Client: The most distinctive residue of this site is a leucine on the face of a helix, surrounded by isoleucines and phenylalanines. The target is the transcriptional regulatory protein ZraR from Candidatus Brocadiales, possibly just one domain of it.

Target sequence: MNEKVLVIDDTEIIVSLFKRFLLRQGYDISTAYSYHGAMAKMGNIEFDLVLTDIDLGEDKSGIDILKEVKRTNPACPVILCTGNPDILTMSEARRIGAYDCMYKPVNLETLSHRINSALGNKTVSDIL

Starting minibinder: EKLLEVARFPLDKSDEFLIVVARDENDSDGYRVFIYYVSGNGTDLVDSMEVPKKQAEKVLKMVQ

Predicted starting complex, target first:
Amino acid sequence: MNEKVLVIDDTEIIVSLFKRFLLRQGYDISTAYSYHGAMAKMGNIEFDLVLTDIDLGEDKSGIDILKEVKRTNPACPVILCTGNPDILTMSEARRIGAYDCMYKPVNLETLSHRINSALGNKTVSDIL
Amino acid sequence: EKLLEVARFPLDKSDEFLIVVARDENDSDGYRVFIYYVSGNGTDLVDSMEVPKKQAEKVLKMVQ
């Protein structure tokens, strides 16, 4: 019944913060700290939404995660998070398939609204 | 001495998540980060962990 959300960030405490907050919102949360960890989770679970930081502290990035999600489960919305607006504009993020791109500092109420909106649009997308 | 930095994530009403970053002044690579949940019932430790300096810096960039 609860929507399944994958939270990806190489910073463990931030993952914990987002997980704790989103659990309070009623979501079923899985976590990953790297591209490889995210691939392993997506190989075992079909997620309703993916939230990923762009900078994962390695050669692979949240952009690479976005590409893989859109290749394997194009109906799954991906929300990107970045501290550097010069890397990716909102227009560019949407053009490469992201549902949304959030800029740091992250407001948790805004995050909740963005996730809820993305999950509503997924339902409409499934009809199409 | 420890340098303590605090970041707040407000929620509805007066509840909030509080992230505290602490380090040993003599250990340039060592940081401990704490997450607290603050409510009318008090302050609860939700999680804590040791993190590398680079991760602590990312935490500080994600908060106001």

Consultant: That is the target's Leu17, in a nonpolar patch with Arg20 and Arg24 on one side and Asp9, Asp10 and Asp53 on the other. The binder meets it with four strands and a helix. All structures and binding outcomes here are computed predictions, not measurements.

Client: The binder's Phe17, on strand 2, lies against the target's Leu17, Arg20, Phe21 and Arg24. Does F17Q improve binding over the starting baseline?

Consultant: No, predicted binding declines, and the variant has no reliable placement. A polar amide is probably a poor replacement for a ring covering this nonpolar surface.

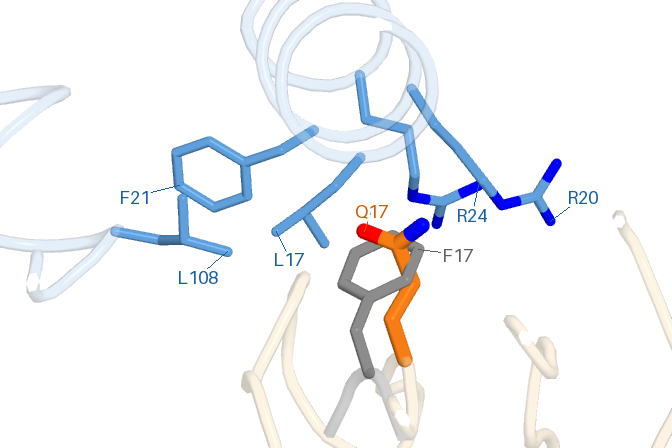
F17Q beside the target's Leu17, Arg20, Phe21 and Arg24, with the old side chain gray, the new one orange and target residues blue. In every panel, a dashed line is a polar contact in that particular model; the text counts only contacts that most of the models share.

Client: Phe9, on the binder's first strand, touches the target's Leu17 and Leu108. What happens if we go with F9Y?

Consultant: Predicted binding is roughly unchanged, so the baseline stays. Tyrosine keeps both contacts, and its hydroxyl seems to add little. Elsewhere, the binder's Lys58 gains a hydrogen bond to the target's Thr11.

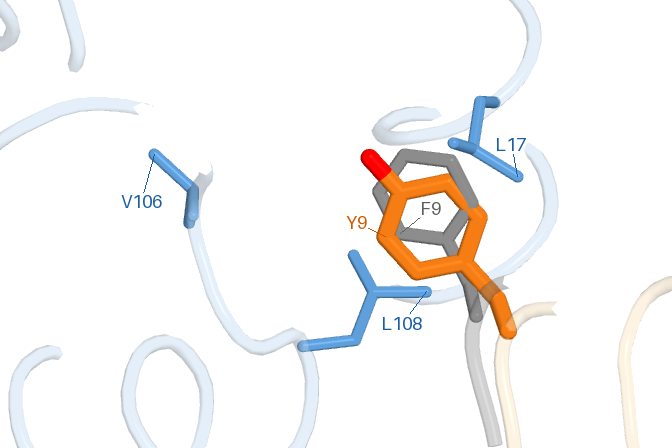
F9Y near the target's Leu17, Val106 and Leu108.

Client: The binder's Met49, on strand 4, rests on the target's Glu12 and Ile13. Were it to carry M49V, how would it fare?

Consultant: Likely worse than the baseline. The model cannot place this variant with confidence. Short, branched valine may lack the reach and flexibility to lie along those residues.

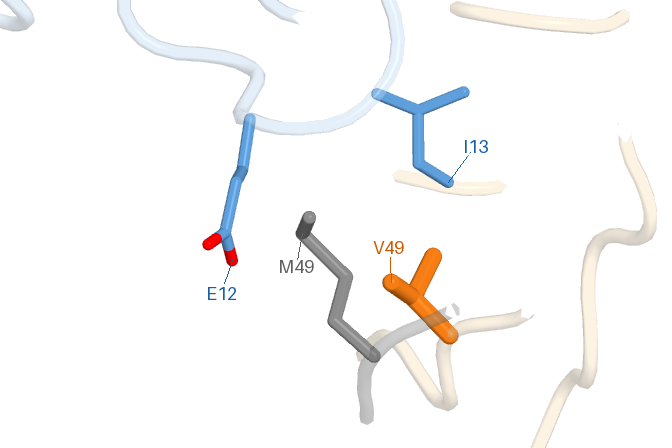
M49V with the target's Glu12 and Ile13.

Client: On the same binder strand, Asp47 hydrogen-bonds to the target's Ser16, and Ser48 grazes its Ile13. How would binding shift with D47A and S48N together?

Consultant: It would likely weaken, and the binding arrangement becomes uncertain. Alanine cannot make that hydrogen bond, a plausible cost, but the two substitutions cannot be judged separately.

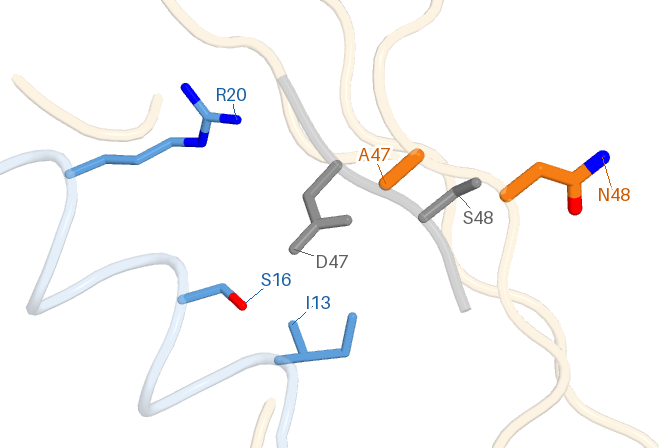
D47A and S48N near the target's Ile13, Ser16 and Arg20.

Client: Val59, in the binder's helix, contacts the target's Ile14. Is binding better or worse after V59W?

Consultant: Worse, the prediction suggests, with no dependable structure for the complex. Tryptophan is probably too bulky for the space valine fills.

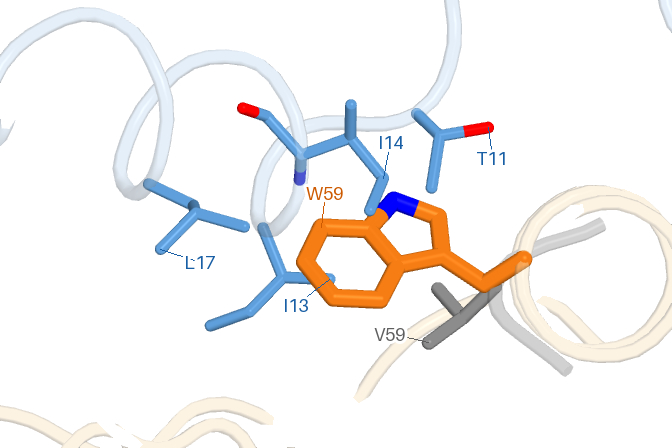
V59W laid onto the earlier design's pose, near the target's Thr11, Ile13, Ile14 and Leu17.

Client: Gln55, in that binder helix, leans on the target's Thr11. What would you expect from Q55K?

Consultant: Expect stronger binding, probably, which makes this the new baseline. Lysine keeps the Thr11 contact and adds a hydrogen bond to the backbone of the target's Asp10. Its positive charge plausibly suits that acidic loop. The binder's Met62 also gains contacts with the target's Cys81 and Val106.

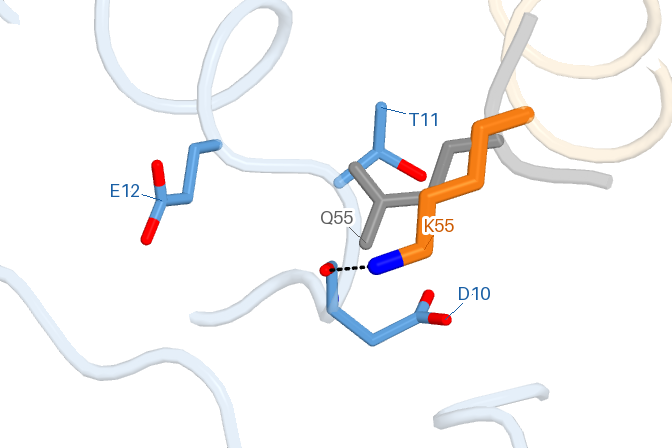
Q55K beside the target's Asp10, Thr11 and Glu12.

Client: In this baseline, the binder's Phe9 touches the target's Leu108, and its Ile19, on strand 2, touches the target's Leu17. Do F9V and I19V together improve binding?

Consultant: Yes, predicted binding improves, and both are carried forward. Each valine keeps its predecessor's contact. The binder's Lys61 now reaches the target's Gly83, while the binder's Ile35 leaves the target's Ser16. Smaller side chains may let the surfaces settle together, but neither substitution can be credited alone.

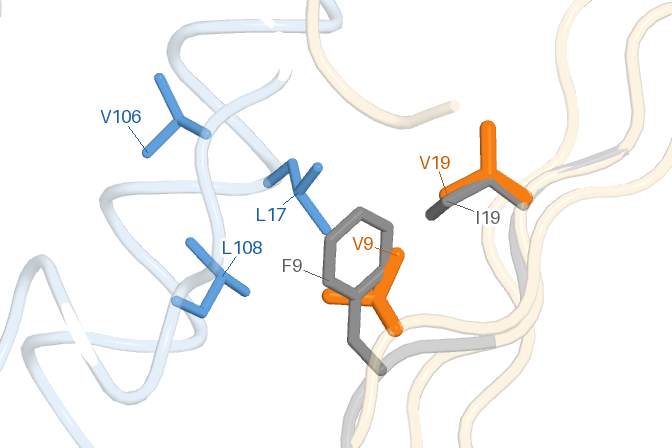
F9V and I19V with the target's Leu17, Val106 and Leu108.

Client: The binder's Met49 still covers the target's Glu12 and Ile13. What happens with M49I?

Consultant: Predicted binding gets much weaker, and no trustworthy pose emerges. Isoleucine is about as large and nonpolar as methionine, so shape probably matters. Like valine, it branches close to the backbone.

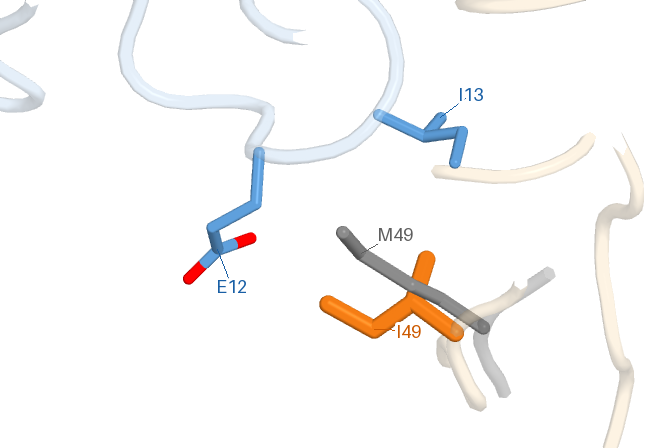
M49I with the target's Glu12 and Ile13.

Client: Ile35, on the binder's third strand, sits against the target's Ile13 and Leu17. How would a variant with I35M fare?

Consultant: Likely on par with the baseline, which stays. Methionine keeps Leu17 and exchanges Ile13 for the target's Ser16, while the binder's Phe17 loses touch with the target's Phe21. It looks like a rearrangement without net gain.

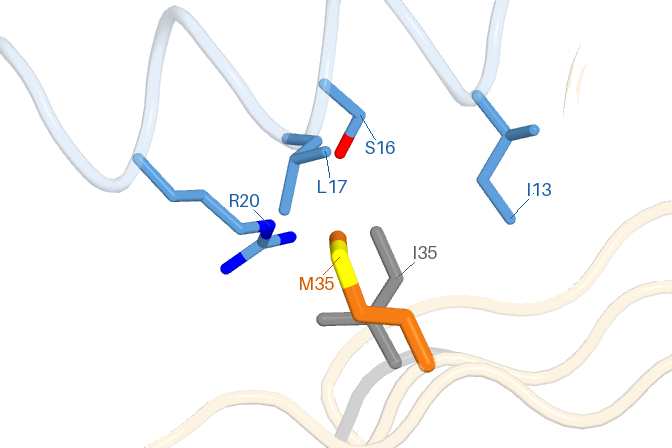
I35M among the target's Ile13, Ser16, Leu17 and Arg20.

Client: Met62, in the binder's helix, touches the target's Ile14, Phe18, Cys81, Lys104 and Val106, with a backbone-to-backbone hydrogen bond to Val106. How would binding shift with M62F?

Consultant: It would likely weaken a great deal. The ring keeps the backbone bond and reaches the target's Leu17 and Leu108, but loses Cys81 and Lys104. The binder's Lys61 also leaves the target's Gly83. A rigid ring may fit this pocket badly, despite its new nonpolar contacts.

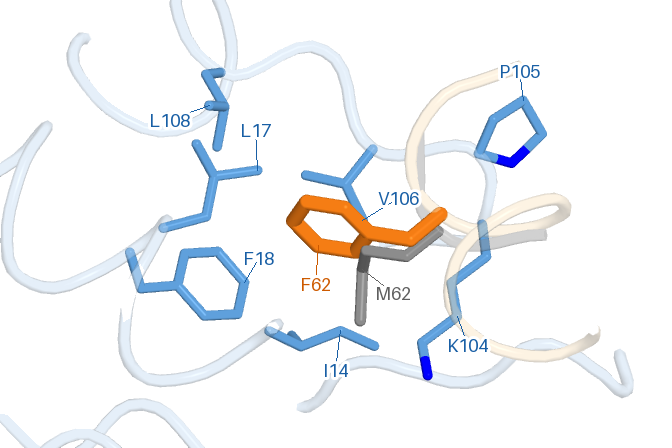
M62F among the target's Ile14, Leu17, Phe18, Lys104, Val106 and Leu108.

Client: The binder's Lys55 touches the target's Thr11 and hydrogen-bonds to the backbone of its Asp10. Better or worse after K55Y?

Consultant: Far worse, by prediction, and the model no longer settles on a pose. Tyrosine removes the positive charge and puts a bulky ring where the slimmer glutamine and lysine both fit, and either change could be responsible.

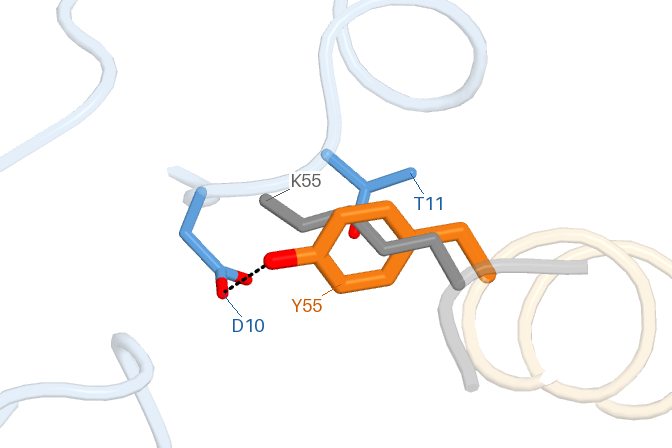
K55Y beside the target's Asp10 and Thr11.

Client: What would you expect from M49H, replacing the binder's methionine over the target's Glu12 and Ile13?

Consultant: Expect weaker binding, likely. Histidine retains both contacts, but the binder's Tyr37 loses its hydrogen bond to the target's Arg24, while the binder's Ile35 regains the target's Ser16. Taken with valine and isoleucine, this suggests that the spot prefers a long, flexible, nonpolar chain.

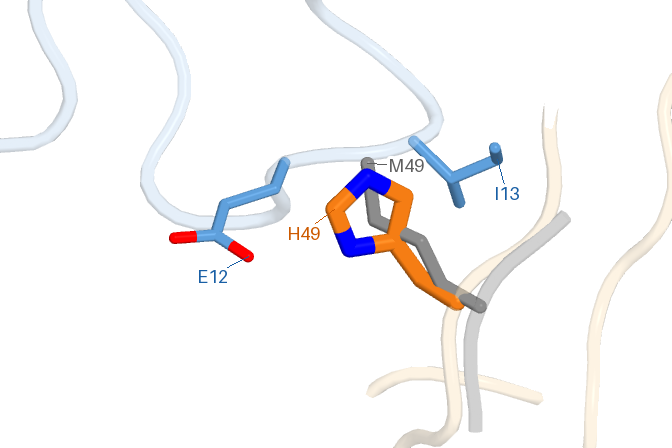
M49H with the target's Glu12 and Ile13.

Client: The binder's Met62 still sits among the target's Ile14, Phe18, Cys81, Lys104 and Val106. Does M62T improve on the baseline?

Consultant: Yes, modelled binding improves, and this becomes the baseline. Threonine gives up the side-chain packing against Cys81 and Val106, keeps the rest along with the backbone bond to Val106, and adds a hydrogen bond to Lys104. Given the phenylalanine result, the pocket seems to favor a compact residue with a polar group.

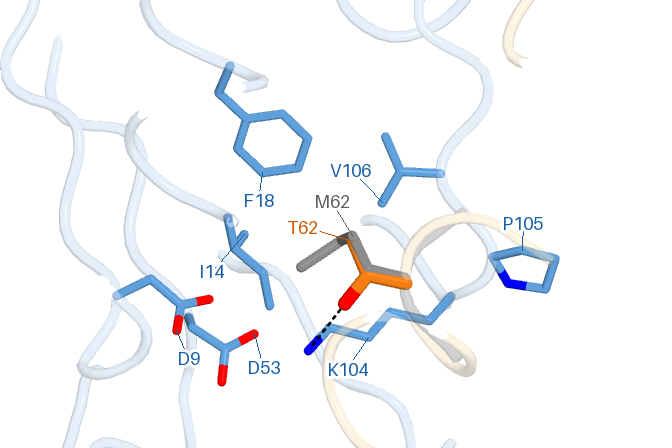
M62T with the target's Ile14, Phe18, Lys104 and Val106.

Client: Next door, the binder's Lys61 lies against the target's Gly83 and Lys104. What happens if we go with K61A?

Consultant: Nothing much in the prediction, so lysine stays. Alanine only brushes the target's Lys104 and Pro105, which suggests that the lysine's contacts contribute little.

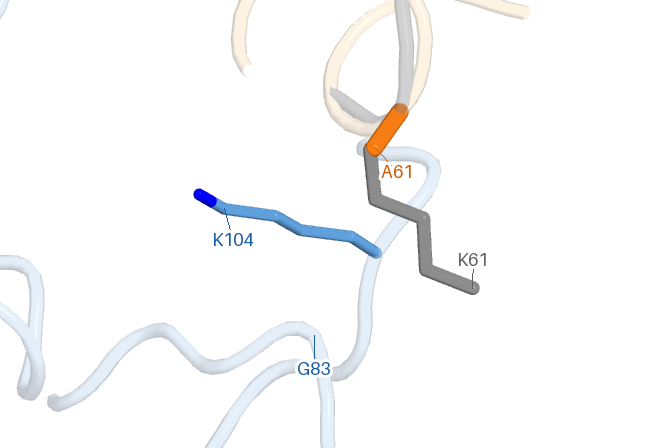
K61A near the target's Gly83 and Lys104.

Client: Suppose the binder carries both I35L and K61A, replacing the isoleucine on the target's Ile13 and Leu17 and the lysine on its Gly83 and Lys104. How would it fare?

Consultant: Likely worse than the baseline. Leucine keeps both contacts and adds the target's Ser16, while alanine again makes only faint contact. Despite some new packing elsewhere, the binder's Val19 leaves the target's Leu17, and the target's Arg20 loses both a backbone hydrogen bond from the binder's Val46 and a salt bridge with the binder's Asp47. Since K61A alone looks neutral, leucine is the likelier cause. Its branching may shift the sheet in a way that isoleucine and flexible methionine do not.

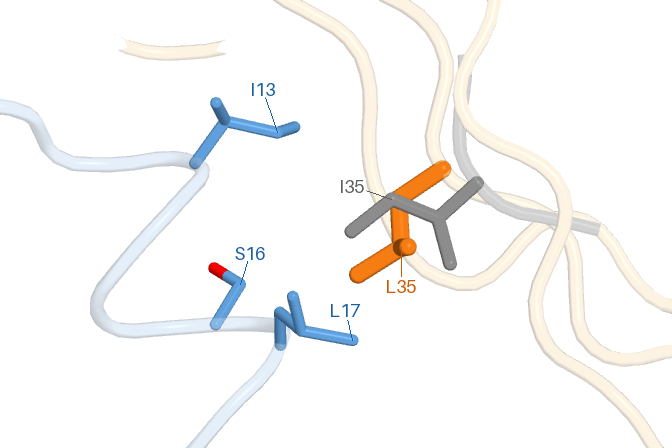
I35L with the target's Ile13, Ser16 and Leu17.

Client: The binder's Phe17 now covers the target's Leu17, Arg20 and Phe21. How would binding shift with F17S?

Consultant: It would likely weaken. Serine scarcely reaches Leu17 and loses the other contacts. As with glutamine, removing the large nonpolar ring is the probable cost.

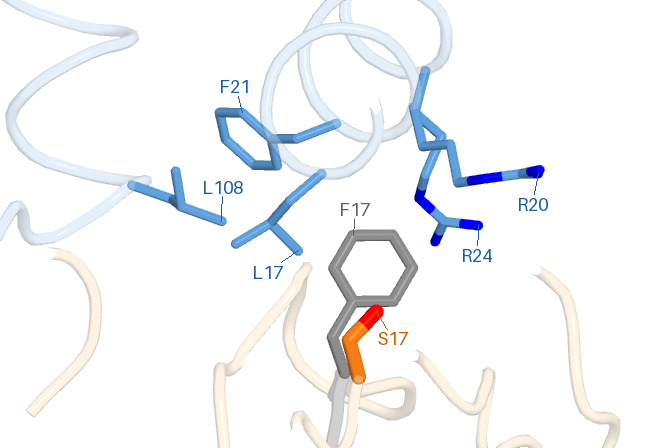
F17S near the target's Leu17, Arg20, Phe21 and Arg24.

Client: Asp44, on the binder's fourth strand, has no consistent contact with the target. Better or worse after D44R?

Consultant: Neither, predicted binding is similar, and the baseline stays. Arginine finds no lasting partner either, which probably explains why reversing the charge matters so little.

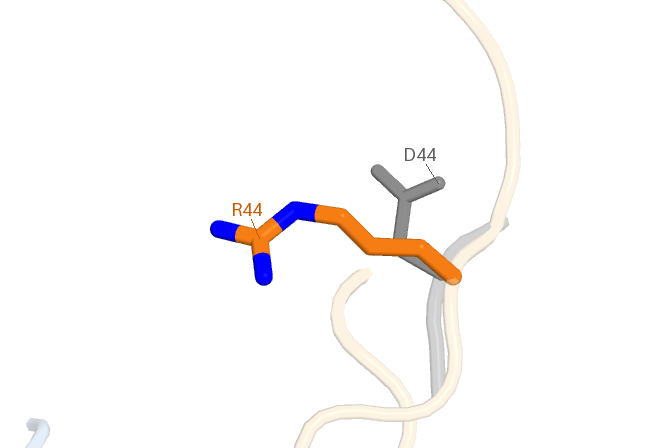
D44R, with no target residue close enough to be drawn.

Client: Which design is best overall?

Consultant: The one carrying Q55K, F9V, I19V and M62T. It is predicted to bind far better than the starting design, with a confidently modelled interface.

Final sequence: EKLLEVARVPLDKSDEFLVVVARDENDSDGYRVFIYYVSGNGTDLVDSMEVPKKKAEKVLKTVQ

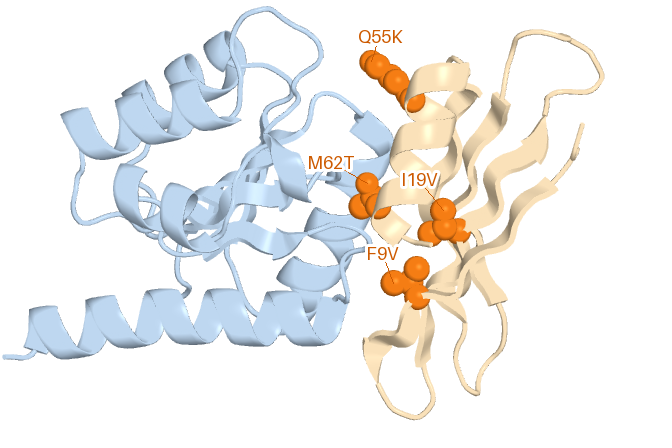
The final complex, with the target pale blue, the binder pale orange and side chains that differ from the start as orange spheres.

Client: What does this target want from a binder?

Consultant: The predictions favor nonpolar cover for the target's helix, from Ile13 to Phe21. On the binder, that means a phenylalanine ring at 17, isoleucine or methionine at 35, flexible methionine at 49 and a modest residue such as valine at 59. Valines at 9 and 19 are favored as a pair.

Around that core, the favored design sets the binder's Lys55 and Lys58 against the target's acidic cluster, and its Thr62 against the target's Lys104 and Val106. The binder's Val46 backbone and Asp47 hold the target's Arg20, while its Asp15 and Tyr37 hold Arg24, though none of these four is tested alone. Binder positions 44 and 61 appear tolerant.

The predictions argue against polar replacements at binder position 17, branched residues or histidine at 49, changing 47 and 48 to alanine and asparagine together, probably leucine at 35, and bulky aromatic rings at 55, 59 and 62.